Interviewer: The target is a DUF6984 family protein from Neisseria, possibly just one domain of it: MAHPRPLDEREQRLLAILTARIFPPYRHSNFRHCGLVLPLDDGGMGSLRFVCPDAAAEETGGILPVAEYQADDSDGIPVLATLYALSDGSLYEIGIWKADFQAVRDFPP

The starting binder is a nanobody, numbered sequentially rather than by an antibody scheme: QVQLVESGGGLVQPGGSLRLSCAASGFTFRHYIMSWVRQAPGEGFEWVSSISLEGITFDGDSAKGRFTTSRDDAKNTLYLQMSNLQPEDTGVYYCATAIVDLTRGTRESWGQGTQVTVSS

Folding the sequences together gives this model.
Amino acid sequence: MAHPRPLDEREQRLLAILTARIFPPYRHSNFRHCGLVLPLDDGGMGSLRFVCPDAAAEETGGILPVAEYQADDSDGIPVLATLYALSDGSLYEIGIWKADFQAVRDFPP
Amino acid sequence: QVQLVESGGGLVQPGGSLRLSCAASGFTFRHYIMSWVRQAPGEGFEWVSSISLEGITFDGDSAKGRFTTSRDDAKNTLYLQMSNLQPEDTGVYYCATAIVDLTRGTRESWGQGTQVTVSS
Repeated sequence: MAHPRPLDEREQRLLAILTARIFPPYRHSNFRHCGLVLPLDDGGMGSLRFVCPDAAAEETGGILPVAEYQADDSDGIPVLATLYALSDGSLYEIGIWKADFQAVRDFPP
Repeated sequence: QVQLVESGGGLVQPGGSLRLSCAASGFTFRHYIMSWVRQAPGEGFEWVSSISLEGITFDGDSAKGRFTTSRDDAKNTLYLQMSNLQPEDTGVYYCATAIVDLTRGTRESWGQGTQVTVSS
């Protein structure tokens, strides 16, 4: 089992990039997180779930993509990061997807 | 309950055109990147193209200049318009996506594929 941990420096830069690219309908929203992530088992692509230690379990049907960012991996294959939030403004996940479905080699830059 | 169903494949002569469709259900289609992937006989999978949530397309080498990827979020459908098809394009074409799971994170989902055959 992976354990929650702080975002590392690359992940912090990726989050900053995504935050600067919030889609227009959400640009006035205050998105929140507790600085901790749980790395997800996604075949080495690097997706991250945001966690807060004191939060109650949350029932949601309102997971929304609020930003995206794309860059090429070191092998030239595109990688897309999508920032997901809950309807209450809590950050939920950074979904990372490599176009050929292989593990990411060097992303985020 | 996630389903991706490809259609529109068939037999076509070199230089011909086909339009593939992928009908999606069981998830909120407009929230996810969608991709086309193909497999030629006896070969591994080859990425063809992807389209982002905002409709930005990313084309693999095989697709550049010949194939156009689009999505219709109102119909939950992904499309691949193929033109100037050559025998090398023969294979099974799959649509695929990576779905955010509340308990597990990003997971791949694939359709069963549609056969494209380009021959004289």

Where do they meet?

Designer: On a set of target strands and neighbouring loops. The binder's CDR1 touches target Pro65, Leu80 and Trp97, its CDR2 lies around target Glu68, Gln70 and Pro78, and its CDR3 reaches target Tyr84, Tyr92 and Glu93. Framework residues help cover target Phe101. Every structure and binding outcome here is computed, not measured.

Interviewer: The first candidate changes valine 100 to phenylalanine in CDR3, where the valine sits against target Tyr84, Tyr92 and Glu93. Is that tolerated without loss of affinity?

Designer: No, predicted affinity is lost. The complex has no reliable pose, so I can only infer that the ring is too bulky for the space beside the tyrosines.

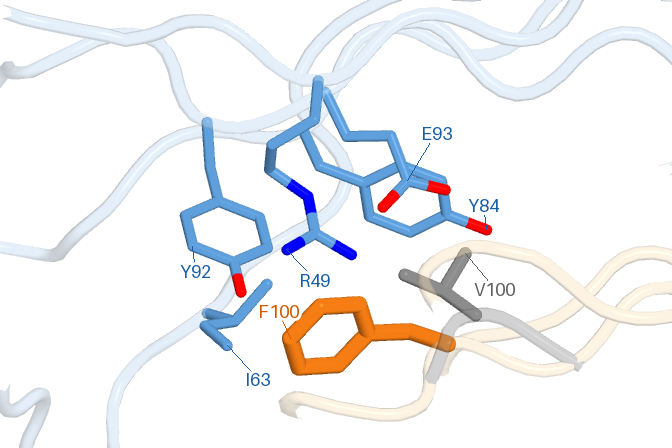
Valine 100 to phenylalanine near target Tyr84, Tyr92 and Glu93, with the old side chain gray, the new one orange and target residues blue. In every panel, a dashed line is a polar contact in that particular model; only those that persist from model to model count as bonds in the text.

Interviewer: In CDR2, take phenylalanine 58 to isoleucine. The ring rests on target Gln70 and Pro78. Briefly, how does binding change?

Designer: Modelled binding stays about as it is. Isoleucine keeps both contacts and adds target Leu80, while binder Leu53 meets target Glu68. An aromatic ring seems unnecessary here.

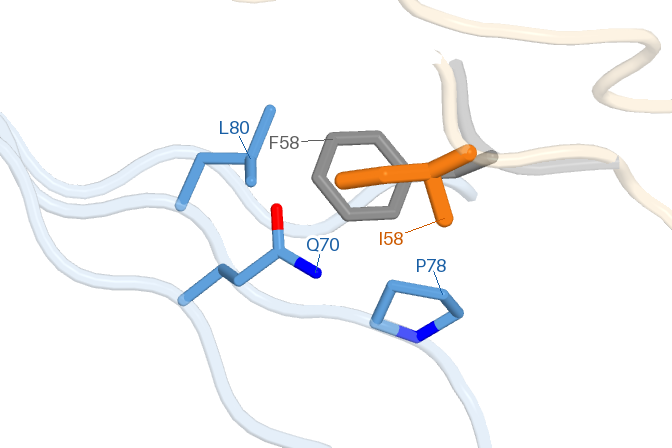
Phenylalanine 58 to isoleucine, with target Gln70, Pro78 and Leu80.

Interviewer: What does isoleucine 33 to valine do? This CDR1 residue lies on target Leu80 and Trp97.

Designer: It leaves predicted binding essentially unchanged. Valine, one carbon shorter, holds Leu80 but lets go of Trp97, perhaps affordably because other binder residues also cover that ring.

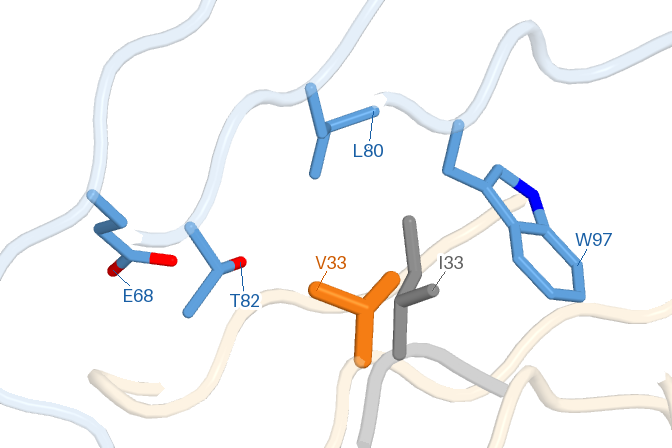
Isoleucine 33 to valine, with target Glu68, Leu80, Thr82 and Trp97.

Interviewer: Threonine 106 to valine removes a CDR3 hydroxyl from a residue that hydrogen-bonds to target Glu93. Is binding gained or reduced?

Designer: Neither, in the prediction. Valine only grazes target Leu40, Ser47 and Glu93, so the hydrogen bond appears dispensable.

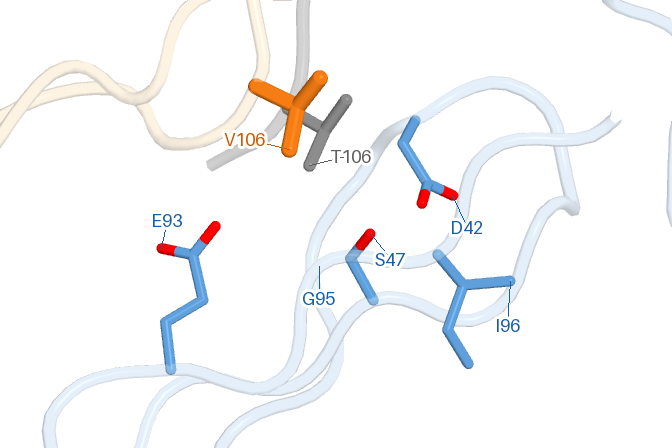
Threonine 106 to valine, with target Asp42, Ser47 and Glu93.

Interviewer: Now two CDR1 mutations, isoleucine 33 to leucine and serine 35 to asparagine. Both old residues touch target Trp97, and Ile33 also touches Leu80. Is the pair tolerated?

Designer: Yes, with computed affinity about the same. Both keep their partners, and binder Leu53 gains target Thr82. However, binder Glu108 and Trp110 leave target Phe101, and binder Leu102 loses its backbone hydrogen bond to target Tyr92. The interface seems to adjust without net benefit.

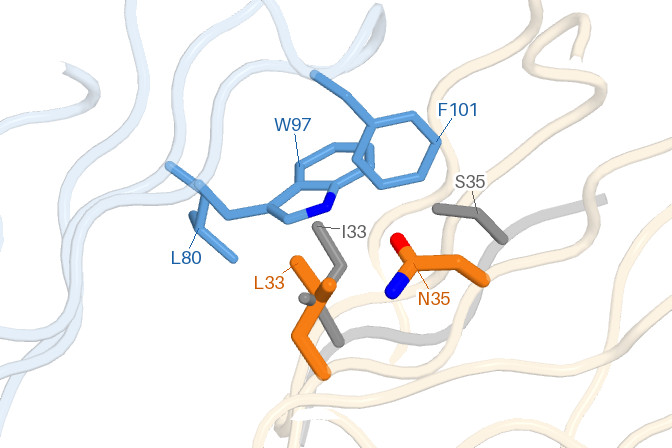
Isoleucine 33 to leucine and serine 35 to asparagine, with target Leu80, Trp97 and Phe101.

Interviewer: How does glutamate 108 to tryptophan change binding? That CDR3 glutamate leans on target Phe101.

Designer: It makes little predicted difference. Tryptophan touches both Phe101 and target Trp97, but extra aromatic contact here evidently isn't enough to help.

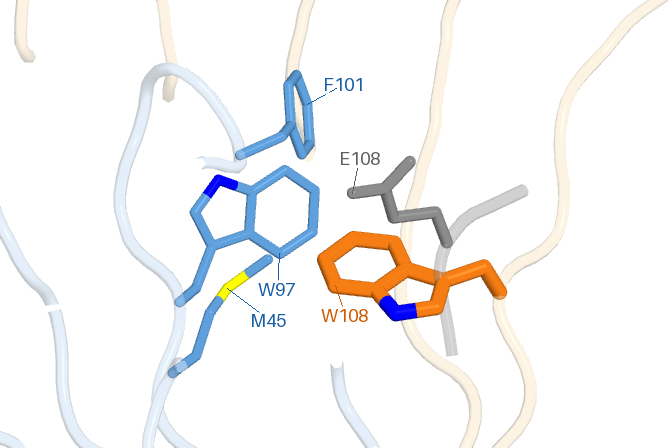
Glutamate 108 to tryptophan, with target Met45, Trp97 and Phe101.

Interviewer: Consider arginine 104 to lysine with glycine 105 to leucine, in CDR3. Both old residues brush target Arg49, and the glycine also skims Leu40 and Glu93. What does that do?

Designer: Binding is expected to stay level. Neither new residue makes a lasting contact, and binder Leu102 loses its backbone bond to target Tyr92. These positions are probably peripheral.

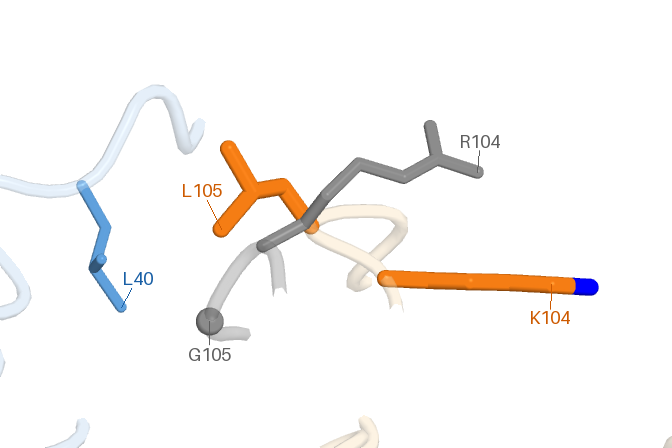
Arginine 104 to lysine and glycine 105 to leucine near target Leu40, with the old binder overlaid on the new pose.

Interviewer: Next come glutamate 54 to glycine and glutamate 108 to isoleucine. Binder Glu54, in CDR2, touches target Phe23 and sits near the like charge of Glu68; binder Glu108 touches target Phe101. Gained or reduced?

Designer: Neither, as modelled. Gly54 falls out of contact, binder Leu53 takes up Phe23, and Ile108 touches target Met45 and Phe101. The mutations could be neutral or could offset each other. The starting design remains the current lead.

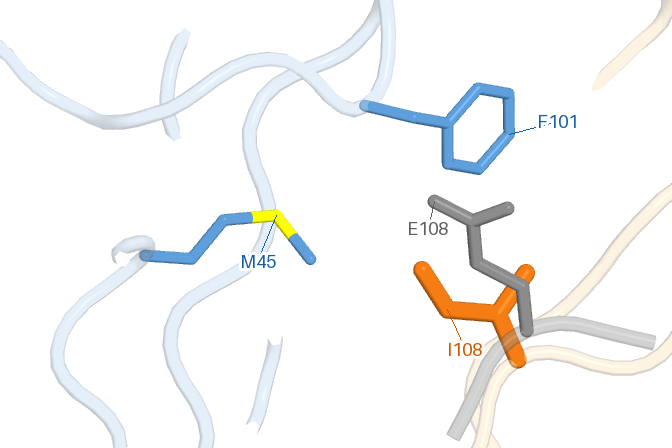
Glutamate 108 to isoleucine, with target Met45 and Phe101.

Interviewer: Is alanine 98 to isoleucine tolerated? This CDR3 alanine hardly reaches target Trp97.

Designer: Yes, and predicted affinity even improves. Isoleucine settles against Trp97, probably filling space that a methyl group leaves empty, although binder Leu102 loses its backbone bond to target Tyr92. This candidate becomes the current lead.

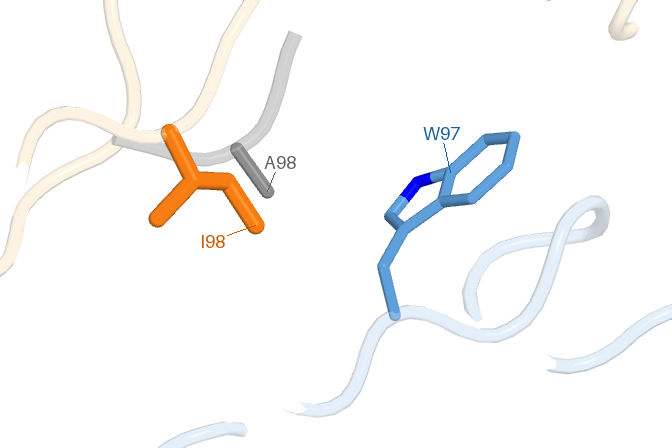
Alanine 98 to isoleucine, with target Trp97.

Interviewer: On that lead, how do histidine 31 to leucine and arginine 104 to leucine change binding? His31, in CDR1, touches target Pro65, while Arg104 has no regular partner.

Designer: They erode predicted binding. Leu31 keeps Pro65 and Leu104 remains free, but binder Tyr32 leaves target Tyr84, binder Ser50 leaves target Trp97, and binder Ser52 loses its hydrogen bond to target Glu68. The loops may be seated less well, though I can't blame either mutation alone.

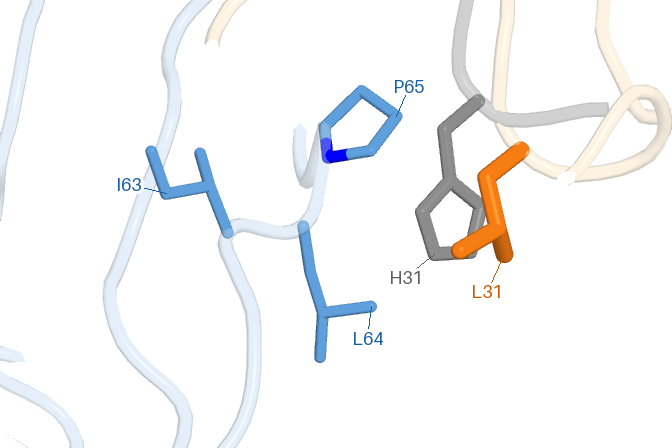
Histidine 31 to leucine, with target Ile63, Leu64 and Pro65.

Interviewer: What does valine 100 to phenylalanine do with Ile98 present? The valine here touches target Ile63, Tyr84, Tyr92 and Glu93.

Designer: It impairs modelled binding, and again no dependable pose emerges. The ring presumably still lacks room.

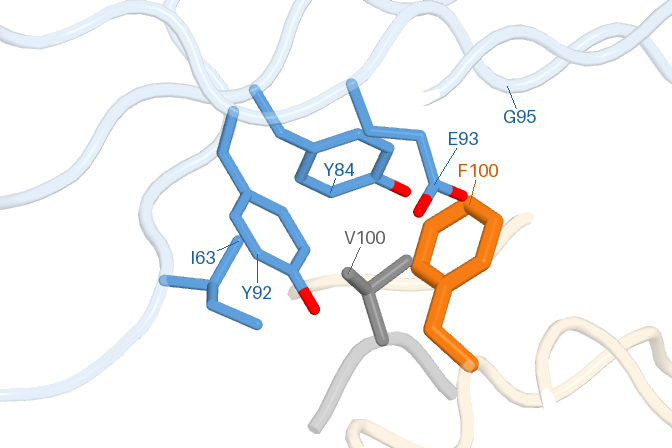
Valine 100 to phenylalanine, with target Ile63, Tyr84, Tyr92 and Glu93.

Interviewer: Take threonine 106 to glycine. In the current lead, the threonine touches target Leu40 and Glu93 and hydrogen-bonds to Arg49 and Glu93. Is binding gained or reduced?

Designer: Neither; the prediction is about unchanged. Glycine loses those contacts, while binder Ile98 gains target Met45 and binder Asp101 forms a backbone hydrogen bond to target Tyr92. A small loop adjustment may compensate.

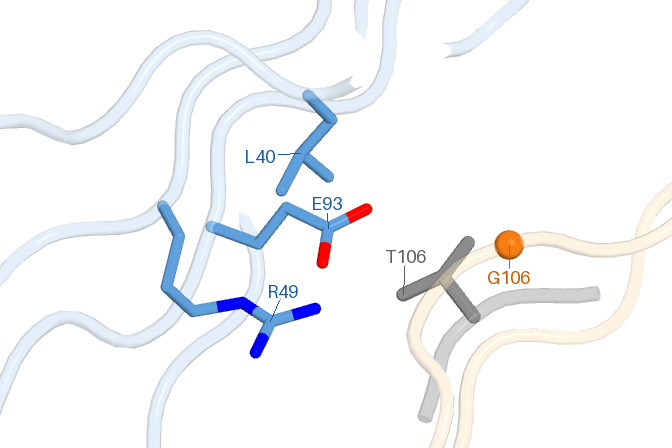
Threonine 106 to glycine, with target Leu40, Arg49 and Glu93.

Interviewer: And threonine 106 to alanine, starting from those same contacts? Is it tolerated?

Designer: No, predicted affinity falls sharply, and the pose becomes uncertain. The contacts don't explain this, since glycine and valine also lack the hydroxyl and are tolerated.

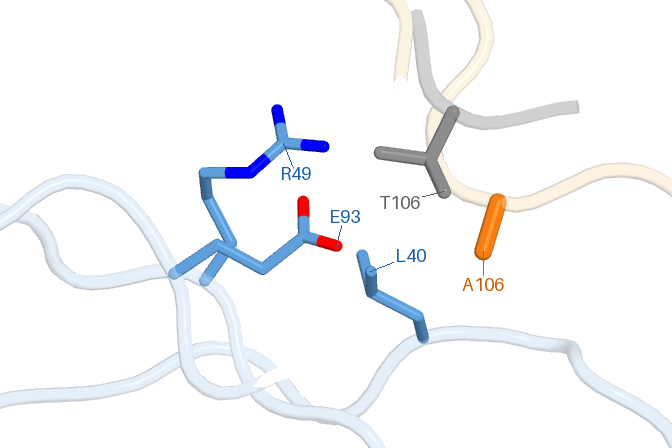
Threonine 106 to alanine, with target Leu40, Arg49 and Glu93.

Interviewer: How does leucine 102 to glutamine change binding? That CDR3 leucine rests on target Ile63 and Tyr92.

Designer: It boosts computed binding. Glutamine keeps both partners and adds target Leu86. Its methylene groups can pack while its amide may suit a partly exposed edge, though that is an inference. The current lead now carries Ile98 and Gln102.

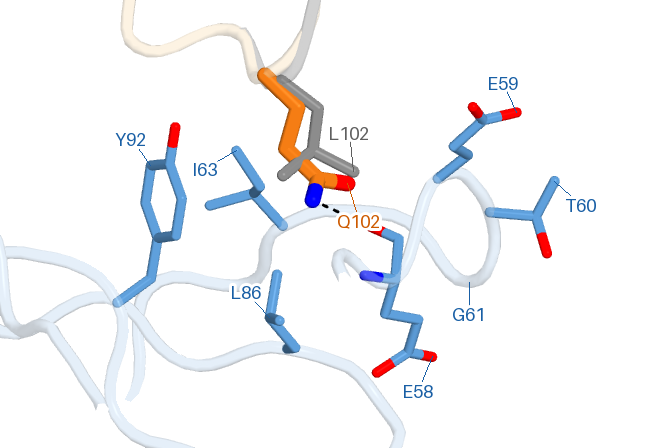
Leucine 102 to glutamine, with target Ile63, Leu86 and Tyr92 among the surrounding residues.

Interviewer: In CDR2, what do isoleucine 56 to lysine and phenylalanine 58 to leucine do? Ile56 has no consistent contact, and Phe58 lies on target Gln70 and Pro78.

Designer: Together they enhance predicted binding. Lys56 just brushes Gln70, while Leu58 keeps both partners and adds target Leu80. Meanwhile, binder Val37 leaves target Phe101, and binder Thr106 loses target Leu40 and Arg49. Leucine may fit better, or lysine may suit an exposed spot. Isoleucine at 58 also reaches Leu80 without benefit, so that contact alone is no explanation. Both mutations join the current lead.

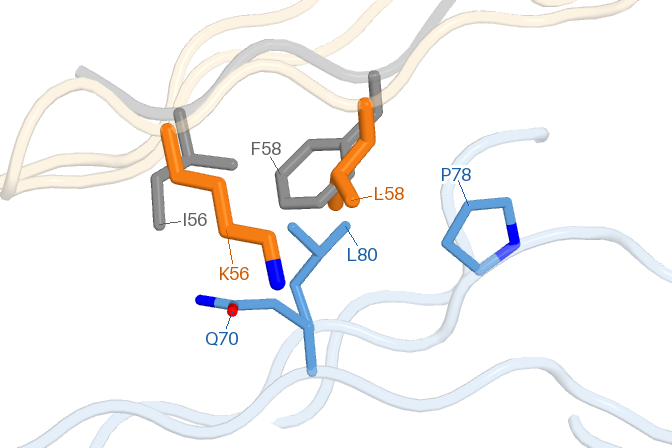
Isoleucine 56 to lysine and phenylalanine 58 to leucine, with target Gln70, Pro78 and Leu80.

Interviewer: Now glutamate 54 to glycine on its own. The glutamate touches target Phe23 and makes a backbone hydrogen bond to target Glu68, despite their like charges. Gained or reduced?

Designer: Reduced, in the prediction. Glycine scarcely meets Glu68, and binder Ser52 and Leu53 lose their hydrogen bonds to it, Leu53 its packing too. Glycine probably loosens the loop, which in this lead outweighs any relief of charge repulsion.

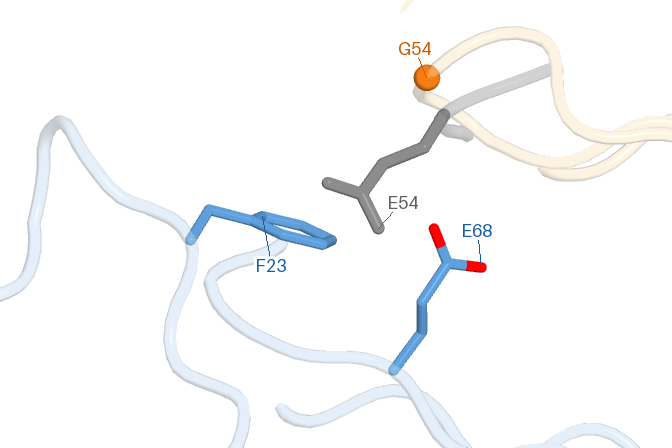
Glutamate 54 to glycine, with target Phe23 and Glu68.

Interviewer: Is alanine 96 to serine tolerated? The alanine, at the base of CDR3, touches target Phe101.

Designer: No, much of the modelled affinity is lost. Serine makes no stable contact. Binder Ile33 and Ser35 leave target Trp97 as binder Trp47 and Ser50 meet it; Trp47 also leaves target Asp100, and binder Gln102 touches target Leu86. A hydroxyl probably suits this nonpolar spot poorly and unsettles the surrounding packing.

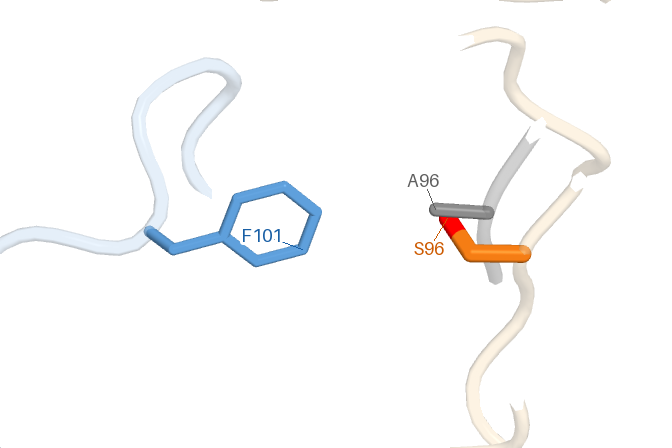
Alanine 96 to serine, with target Phe101.

Interviewer: What about glutamate 54 to glycine combined with valine 100 to phenylalanine? Glu54 engages target Phe23 and Glu68, and Val100 touches target Tyr84, Tyr92 and Glu93. How does binding change?

Designer: Predicted binding erodes severely, with no trustworthy pose. Each mutation is also unfavorable alone, so a looser CDR2 and a crowded CDR3 may compound each other.

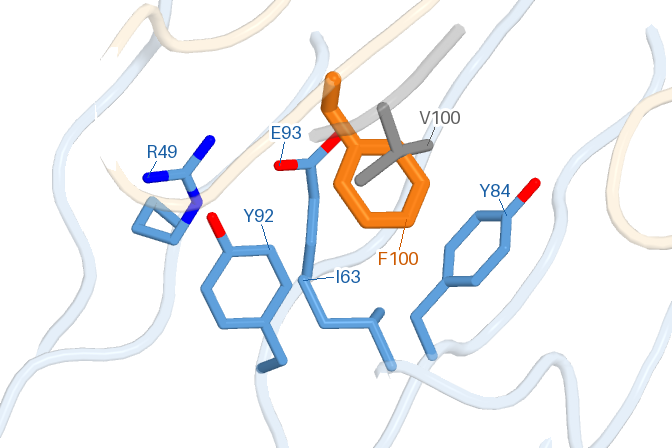
Valine 100 to phenylalanine, with target Arg49, Ile63, Tyr84, Tyr92 and Glu93.

Interviewer: Which design comes out best overall?

Designer: The one carrying isoleucine 56 to lysine, phenylalanine 58 to leucine, alanine 98 to isoleucine and leucine 102 to glutamine. It is predicted to bind far better than the start, with a confidently modelled interface.

Its sequence is: QVQLVESGGGLVQPGGSLRLSCAASGFTFRHYIMSWVRQAPGEGFEWVSSISLEGKTLDGDSAKGRFTTSRDDAKNTLYLQMSNLQPEDTGVYYCATIIVDQTRGTRESWGQGTQVTVSS

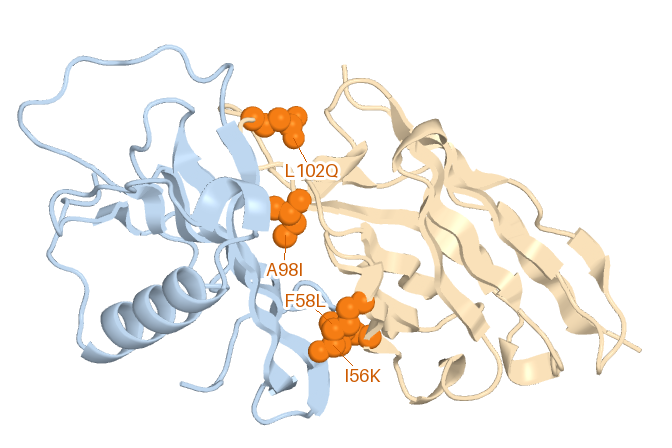
The whole final complex, with the target pale blue, the binder pale orange and side chains that differ from the start as orange spheres.

Interviewer: So what does this target want from a binder?

Designer: The predictions favor well-fitted nonpolar side chains around target Met45, Trp97 and Phe101. Binder Ile98 touches all three in the final design, with Ala96, Glu108 and Trp110 on Phe101, and Ile33 and Ser35 on Trp97. They also favor a compact valine at binder position 100, against target Tyr84 and Tyr92.

In CDR2, they favor keeping binder residues 52 to 54 hydrogen-bonded to target Glu68, and pairing Lys56 with a leucine at 58 over target Pro78 and Leu80. Glutamine is preferred to leucine at binder position 102, although it has no steady contact in the final model. Positions 33 and 108 accept several side chains without predicted gain.

The predictions argue against phenylalanine at 100, serine at 96, glycine alone at 54, leucines at 31 and 104 together and, for unclear reasons, alanine at 106.